Q: The target is a death domain-containing protein from Araneoidea.

Target sequence: MASYFIYIHQLPFQPRRELCRILDADTRWEELGGIHMDYDVKTLTLIGQVLQRDKSPTWELLNKYSEQNGTIKRLFVMLARMDHQRAMSVLKPYVEE

Starting nanobody, numbered sequentially along the chain: EVKLVESGGGLVQPGGSLRLSCAASGRTSRILIMGWYRQTPGKQRDLVAGIRLMGIANYGDSVKGRFTISRDNTKNTVYLQMNSLKPEDTAVYYCAAGRTFGDDEDDFDYWGQGTQVTVSS

Predicted structure:
């Protein structure tokens, strides 16, 4: 049986929105993007500027990572390296065994 | 490699103000946090203030309400506005920068040489 949840763009809206609420609120999207996705300060600054338009920086970060064919499993591993249990719990149902 | 250069230290009377600046140069594209520590002779370094890329700041308890940290990401520069200075604020102030989100002293990878602030009549 083929998995429907491989790439970030395939993640359903509700878990993606919940992930964004968590990482926006604790601001750890900066760590995720800068350390684990290896984006530079200029890129992170542009992503963060979406707050001025009342938009989610995590949502924009995930869009950028998705353009690079980011997978849900790789995202889960990054969150594990951050020891981010709440965010991991959101993704756990979508990580294939 | 990252180089941090502090400026703005000096002698000031109690109740006065100083503004410290710290410019980062070199491989700065991965610096996520910047901050200020201070040290008096014979004591460990104490956190004065830290600031994340998007401007979220934290302060040591003894300076809260008197000091304000800010950062200009286009110049890779962090500032510390110190108001209502007390003799107890006398110390060497060190600029620090790190590639992590943490605020422990060990999370700062790069340190300046320090600038002396003296609060005395």
């Amino acid at each position: 049986m083929a998995s429907y949840f491989i790439y970030i763009h395939q993640l359903p809206f509700q878990p993606r929105r919940e992930l964004c609420r968590i990482l926006d609120a604790d601001t750890r999207w900066e760590e995720l993007g800068g350390i684990h996705m290896d984006y530079d300060v200029k890129t992170l600054t542009l992503i963060g500027q979406v707050l001025q338009r009342d938009k989610s920086p995590t949502w924009e970060l995930l869009n950028k990572y998705s353009e690079q064919n980011g997978t849900i499993k790789r995202l889960f591993v990054m969150l594990a390296r951050m020891d981010h249990q709440r965010a991991m719990s959101v993704l756990k149902p979508y990580v294939e065994e | 490699e990252v180089k941090l250069v502090e400026s703005g230290g000096g002698l000031v009377q109690p109740g006065g103000s100083l503004r410290l600046s710290c410019a980062a140069s070199g491989r700065t594209s991965r610096i996520l946090i910047m901050g200020w520590y201070r040290q008096t002779p014979g004591k460990q370094r104490d956190l004065v203030a830290g600031i994340r890329l998007m401007g979220i700041a934290n302060y040591g308890d003894s300076v809260k309400g008197r000091f304000t940290i800010s950062r200009d990401n286009t110049k890779n520069t962090v500032y510390l506005q110190m108001n209502s200075l007390k003799p107890e604020d006398t110390a060497v102030y060190y600029c620090a920068a790190g590639r992590t989100f943490g605020d422990d002293e060990d999370d700062f990878d790069y340190w300046g040489q320090g600038t002396q602030v003296t609060v005395s009549s």

A: All structures and effects on binding discussed here are computed, and none has been measured.

Q: What does R52Q, in the binder's CDR2, do?

A: It scores about the same as the starting design, which remains the running best. Arg52 hydrogen-bonds to the target's Thr27, while the shorter, neutral Gln52 only grazes Thr27 and Glu30. The arginine's bond and charge therefore seem to add little here.

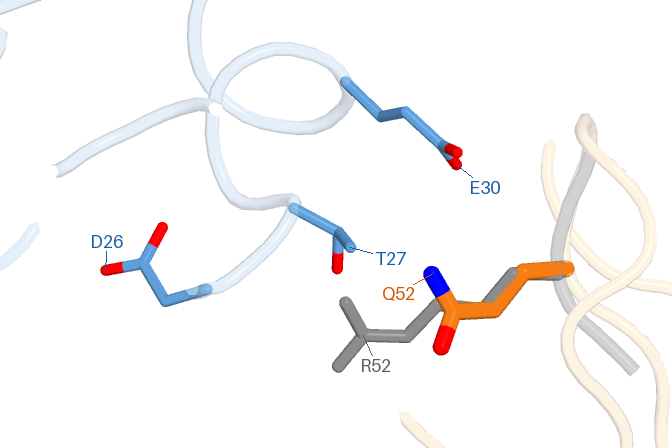
R52Q beside target Asp26, Thr27 and Glu30, with the old side chain gray, the new one orange and the target's residues blue. These views use one predicted model apiece and draw its polar contacts as dashes; some don't hold up in repeat predictions, and the text doesn't count them.

Q: And S29L, in CDR1?

A: That is a predicted loss, so serine stays. Ser29 makes a backbone-to-backbone hydrogen bond with the target's Val41, but the leucine mutant cannot be placed reliably on the target. A bulky, nonpolar side chain may disturb the loop that presents this backbone.

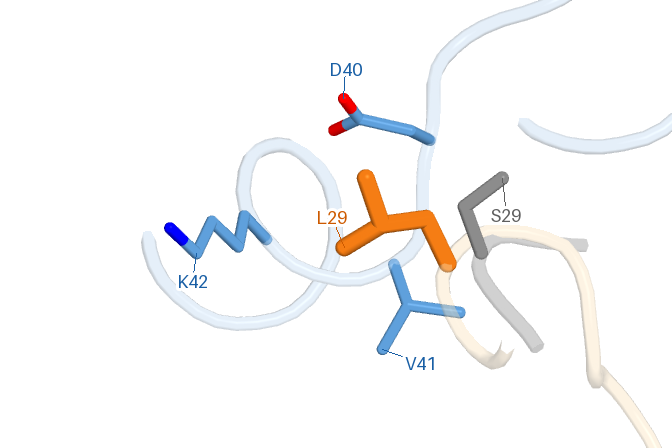
S29L with target Asp40, Val41 and Lys42.

Q: How does F101H, in CDR3, fare?

A: It comes out level with the running best and is not kept. Phe101 rests against the target's Glu31. His101 lies against both Glu31 and Arg28, and the binder's Arg30 gains a hydrogen bond to the backbone of target Tyr39, yet these extra contacts bring no clear benefit.

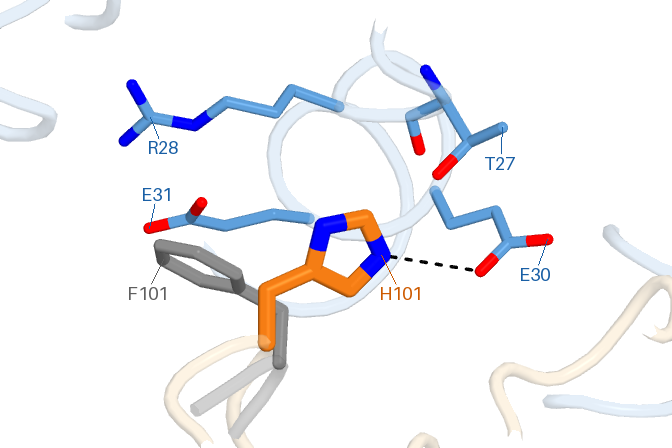
F101H among target Thr27, Arg28, Glu30 and Glu31.

Q: What about R52N and L53G together in CDR2?

A: The pair scores below the running best and is dropped. Originally Arg52 bonds to target Thr27, and Leu53 nestles against target Val41 and Leu44. The mutant has no dependable binding position. Stripping the leucine from that hydrophobic patch is a plausible cause, but the two mutations cannot be separated.

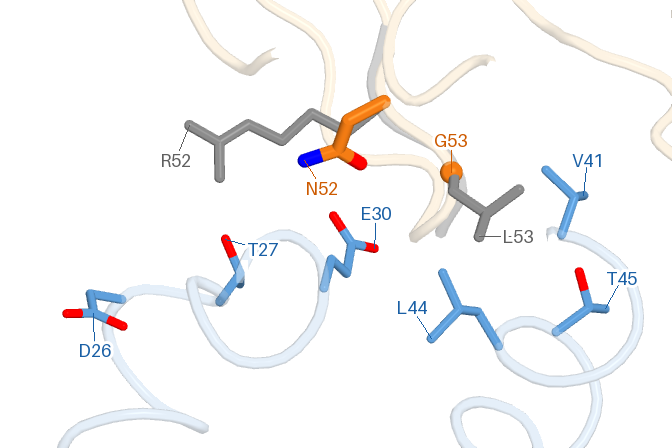
L53G and R52N laid onto the earlier design's pose, with target Thr27, Glu30, Val41 and Leu44.

Q: Suppose R30K in CDR1 is combined with R52E in CDR2?

A: This mutant is predicted to bind more weakly, and neither mutation is kept. Arg30 forms a salt bridge with the target's Asp38, hydrogen-bonds to its backbone, and lies along Asp38 and Asp40, while Arg52 bonds to target Thr27. The mutant's placement is uncertain. A glutamate near this acidic surface could be repelled, though the lysine may share the blame.

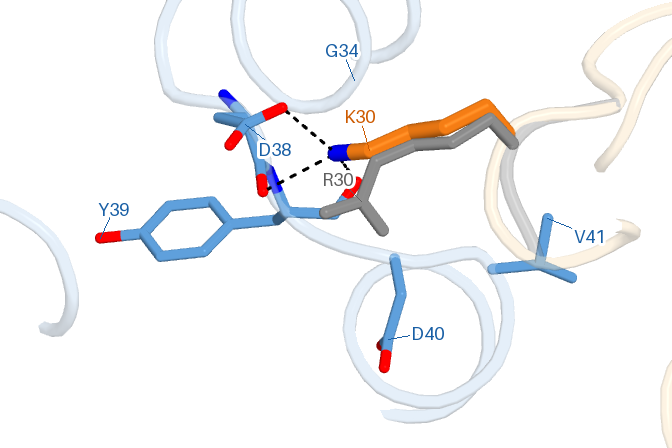
R30K with target Asp38, Tyr39 and Asp40.

Q: What happens with T28Y, in CDR1?

A: The prediction is essentially unchanged, so the starting design stands. Threonine and tyrosine both merely brush the target's Val41, and the large ring finds no additional surface to cover.

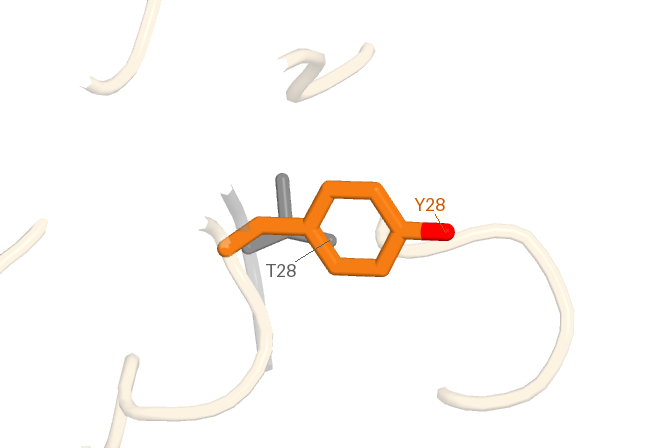
T28Y, with no target residue close enough to be drawn.

Q: And S29D in CDR1 with R52Q in CDR2?

A: This is a predicted gain, and the double mutant becomes the running best. Asp29 keeps serine's backbone bond to target Val41, and Gln52 bonds to target Thr27 as arginine does. Since R52Q alone is neutral, the benefit probably comes from Asp29 or from the pairing. The contacts themselves do not explain it.

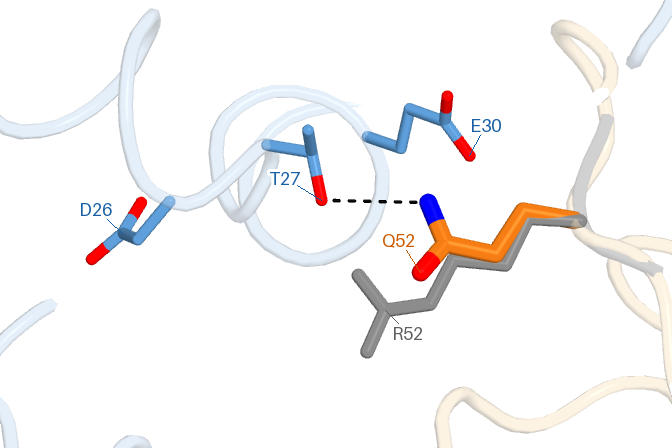
R52Q with target Asp26, Thr27 and Glu30.

Q: On that background, what does I56K in CDR2 do?

A: It scores above the running best and is carried forward. Ile56 and Lys56 both lean on the target's Thr27. Lysine's long hydrocarbon stem can stand in for isoleucine, and its positive tip may suit the acidic surroundings, although no salt bridge appears.

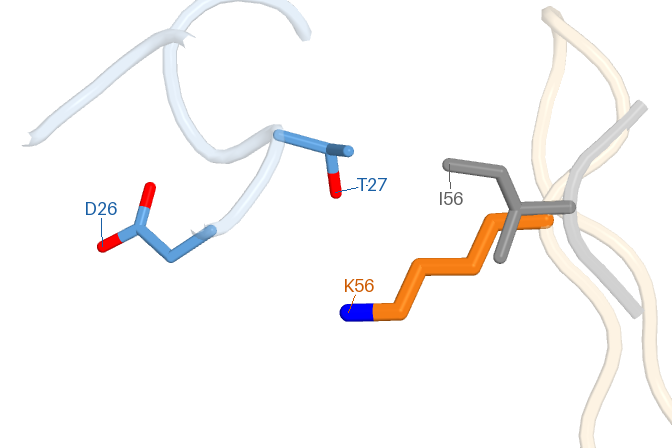
I56K beside target Asp26 and Thr27.

Q: How about R30V, in CDR1?

A: The predicted loss is large, so arginine stays. In the running best, Arg30 makes a salt bridge to target Asp38, hydrogen-bonds to the backbones of Asp38 and Tyr39, and lies against Asp38 and Asp40. With valine, no convincing complex emerges. A short, nonpolar side chain offers neither the charge nor the reach, which likely accounts for the drop.

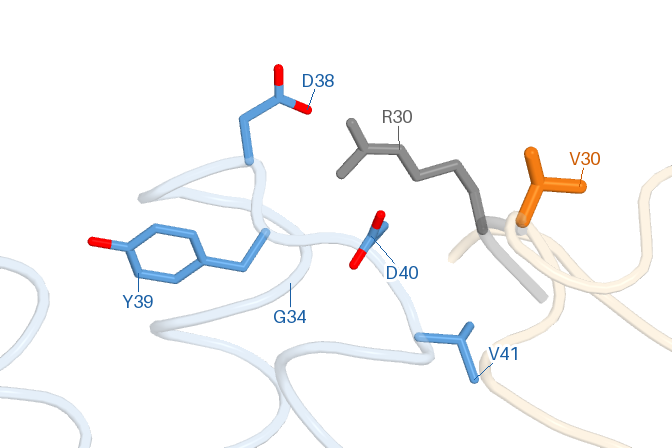
R30V with target Asp38, Tyr39 and Asp40.

Q: What is the outcome for T28D, in the same loop?

A: It scores below the running best and is set aside. Thr28 grazes target Val41, whereas Asp28 has no consistent contact. The binder's Asp29 now presses against the target's Asp40, bringing two negative charges together. That suggests repulsion, introduced indirectly by a residue at the edge of the interface.

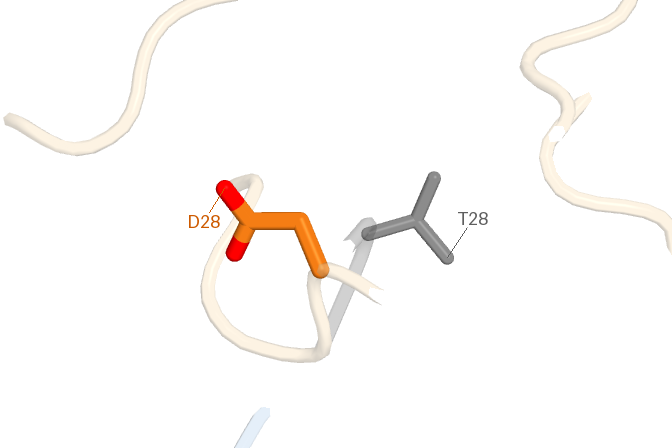
T28D, with no target residue near enough to show.

Q: And R30K by itself?

A: It roughly ties with the running best, which keeps Arg30. Lys30 retains the salt bridge to target Asp38, the hydrogen bond to its backbone and the contact with Asp40, while giving up the bond to Tyr39 and the packing against Asp38. Set beside valine, this suggests that a long, positive side chain is what matters.

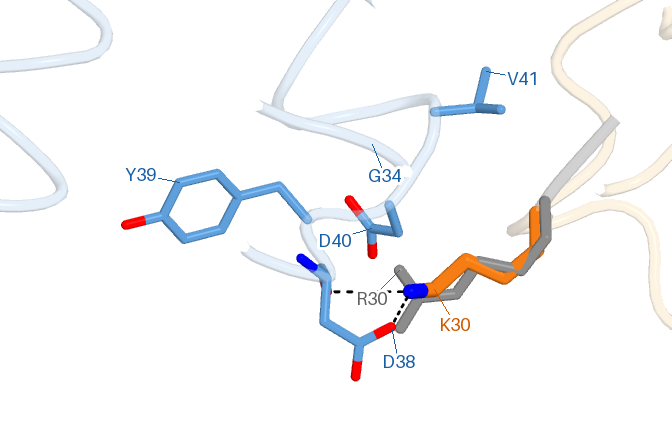
R30K beside target Asp38, Tyr39 and Asp40.

Q: What does T100G do in CDR3?

A: The mutant is predicted to bind more tightly and becomes the running best. Thr100 and Gly100 each make only glancing contact with target Ile35, so the contacts offer no explanation. Glycine's backbone freedom might let the loop settle more comfortably.

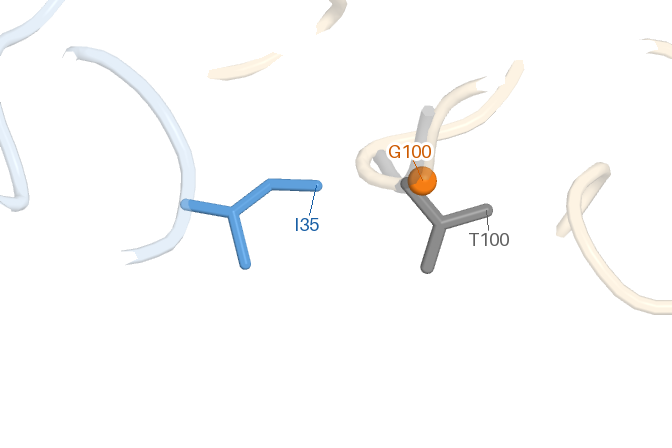
T100G next to target Ile35.

Q: And D107S, further along CDR3?

A: It gives a predicted gain, and Ser107 joins the running best. Neither aspartate nor serine touches the target consistently here. Removing a negative charge may ease long-range repulsion from the acidic site, but that is only an inference.

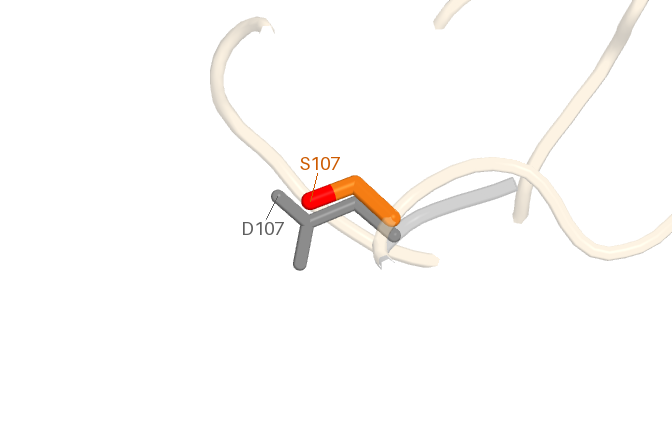
D107S, with no target residue within drawing distance.

Q: How do R30K in CDR1 and F101H in CDR3 fare together?

A: They score far below the running best and are discarded. Lys30 keeps the salt bridge to target Asp38 and trades arginine's packing there for a bond to its backbone. Phe101 sits against target Arg28, Glu30 and Glu31, whereas His101 contacts Thr27, Arg28 and Glu31 and bonds to the backbone of Asp26.

Elsewhere, the binder's Leu32 leaves target Gly34, Gln52 loses its bond to target Thr27, and Met54 exchanges packing against target Glu30 for a backbone hydrogen bond. The interface seems to shift, though this mutant cannot show which mutation is responsible.

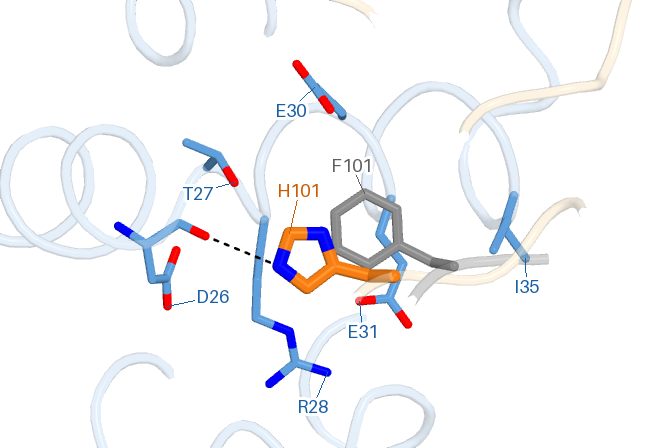
F101H with target Asp26, Thr27, Arg28, Glu30 and Glu31.

Q: What about F101H alone on the running best?

A: It is predicted to bind more weakly, so phenylalanine stays. His101 again contacts target Thr27, Arg28 and Glu31 but misses Glu30. Binder Leu32 loses target Gly34, Gln52 loses its bond to target Thr27, and the backbone bond to target Glu30 passes from Leu53 to Met54.

Histidine thus reproduces much of the shift, and lysine apparently deepens the loss when paired with it. F101H is neutral in the starting design, perhaps because Phe101 has fewer contacts to give up there.

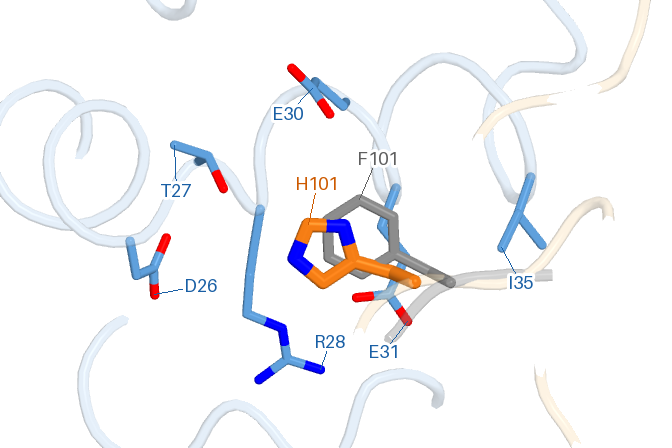
F101H among target Thr27, Arg28, Glu30 and Glu31.

Q: And R30K combined with the CDR3 mutation D103I?

A: There is no appreciable change, and neither is adopted. Like arginine, Lys30 forms the salt bridge with target Asp38, and it also bonds to that residue's backbone and touches Asp40. Binder position 103 makes no lasting contact as either aspartate or isoleucine. Removing a negative charge from CDR3 does not seem to guarantee a gain.

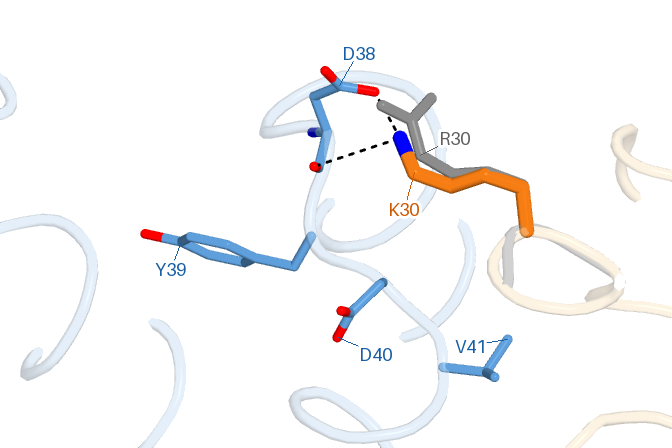
R30K with target Asp38, Tyr39, Asp40 and Val41.

Q: Which design is best overall?

A: The one carrying S29D, R52Q, I56K, T100G and D107S. It scores far above the starting design, and its interface is predicted with confidence.

Final sequence: EVKLVESGGGLVQPGGSLRLSCAASGRTDRILIMGWYRQTPGKQRDLVAGIQLMGKANYGDSVKGRFTISRDNTKNTVYLQMNSLKPEDTAVYYCAAGRGFGDDEDSFDYWGQGTQVTVSS

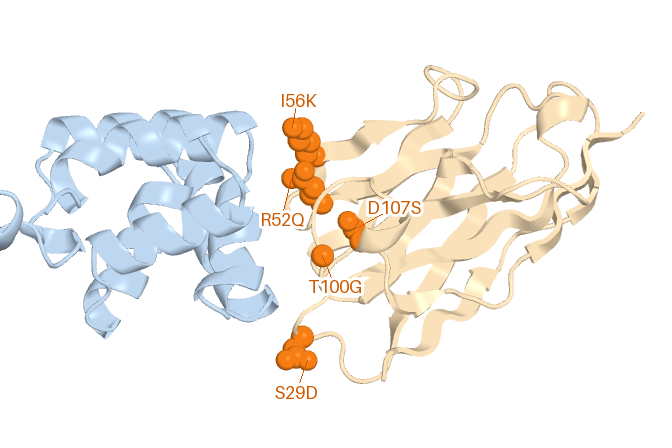
The whole final complex, with the target pale blue, the binder pale orange and the side chains that differ from the start as orange spheres.

Q: What does this target want from a binder?

A: The predictions favor a long, positive side chain at binder position 30 to pair with target Asp38. Arginine is the safer choice, since lysine matches it in some backgrounds but appears costly alongside His101. At position 101 they favor phenylalanine, lying across target Arg28, Glu30 and Glu31.

Nonpolar side chains supply much of the remaining modelled interface: Leu32 against target Gly34 and Ile35, Leu53 against target Val41 and Leu44, and Met54 against target Trp29, Glu30 and Gly48. None is mutated alone, so their importance is inferred mainly from the structure. Backbone hydrogen bonds link Asp29 to target Val41 and Leu53 to target Glu30.

Around these contacts, the predictions favor Asp29 together with Gln52, lysine at 56 beside target Thr27, and the small, neutral Gly100 and Ser107, which hardly meet the target. They argue against valine at 30, leucine at 29, aspartate at 28 next to Asp29, and histidine at 101 in the final background, as well as the pairs R52N with L53G and R30K with R52E. Although the site is acidic, negative charge on the binder is best judged position by position.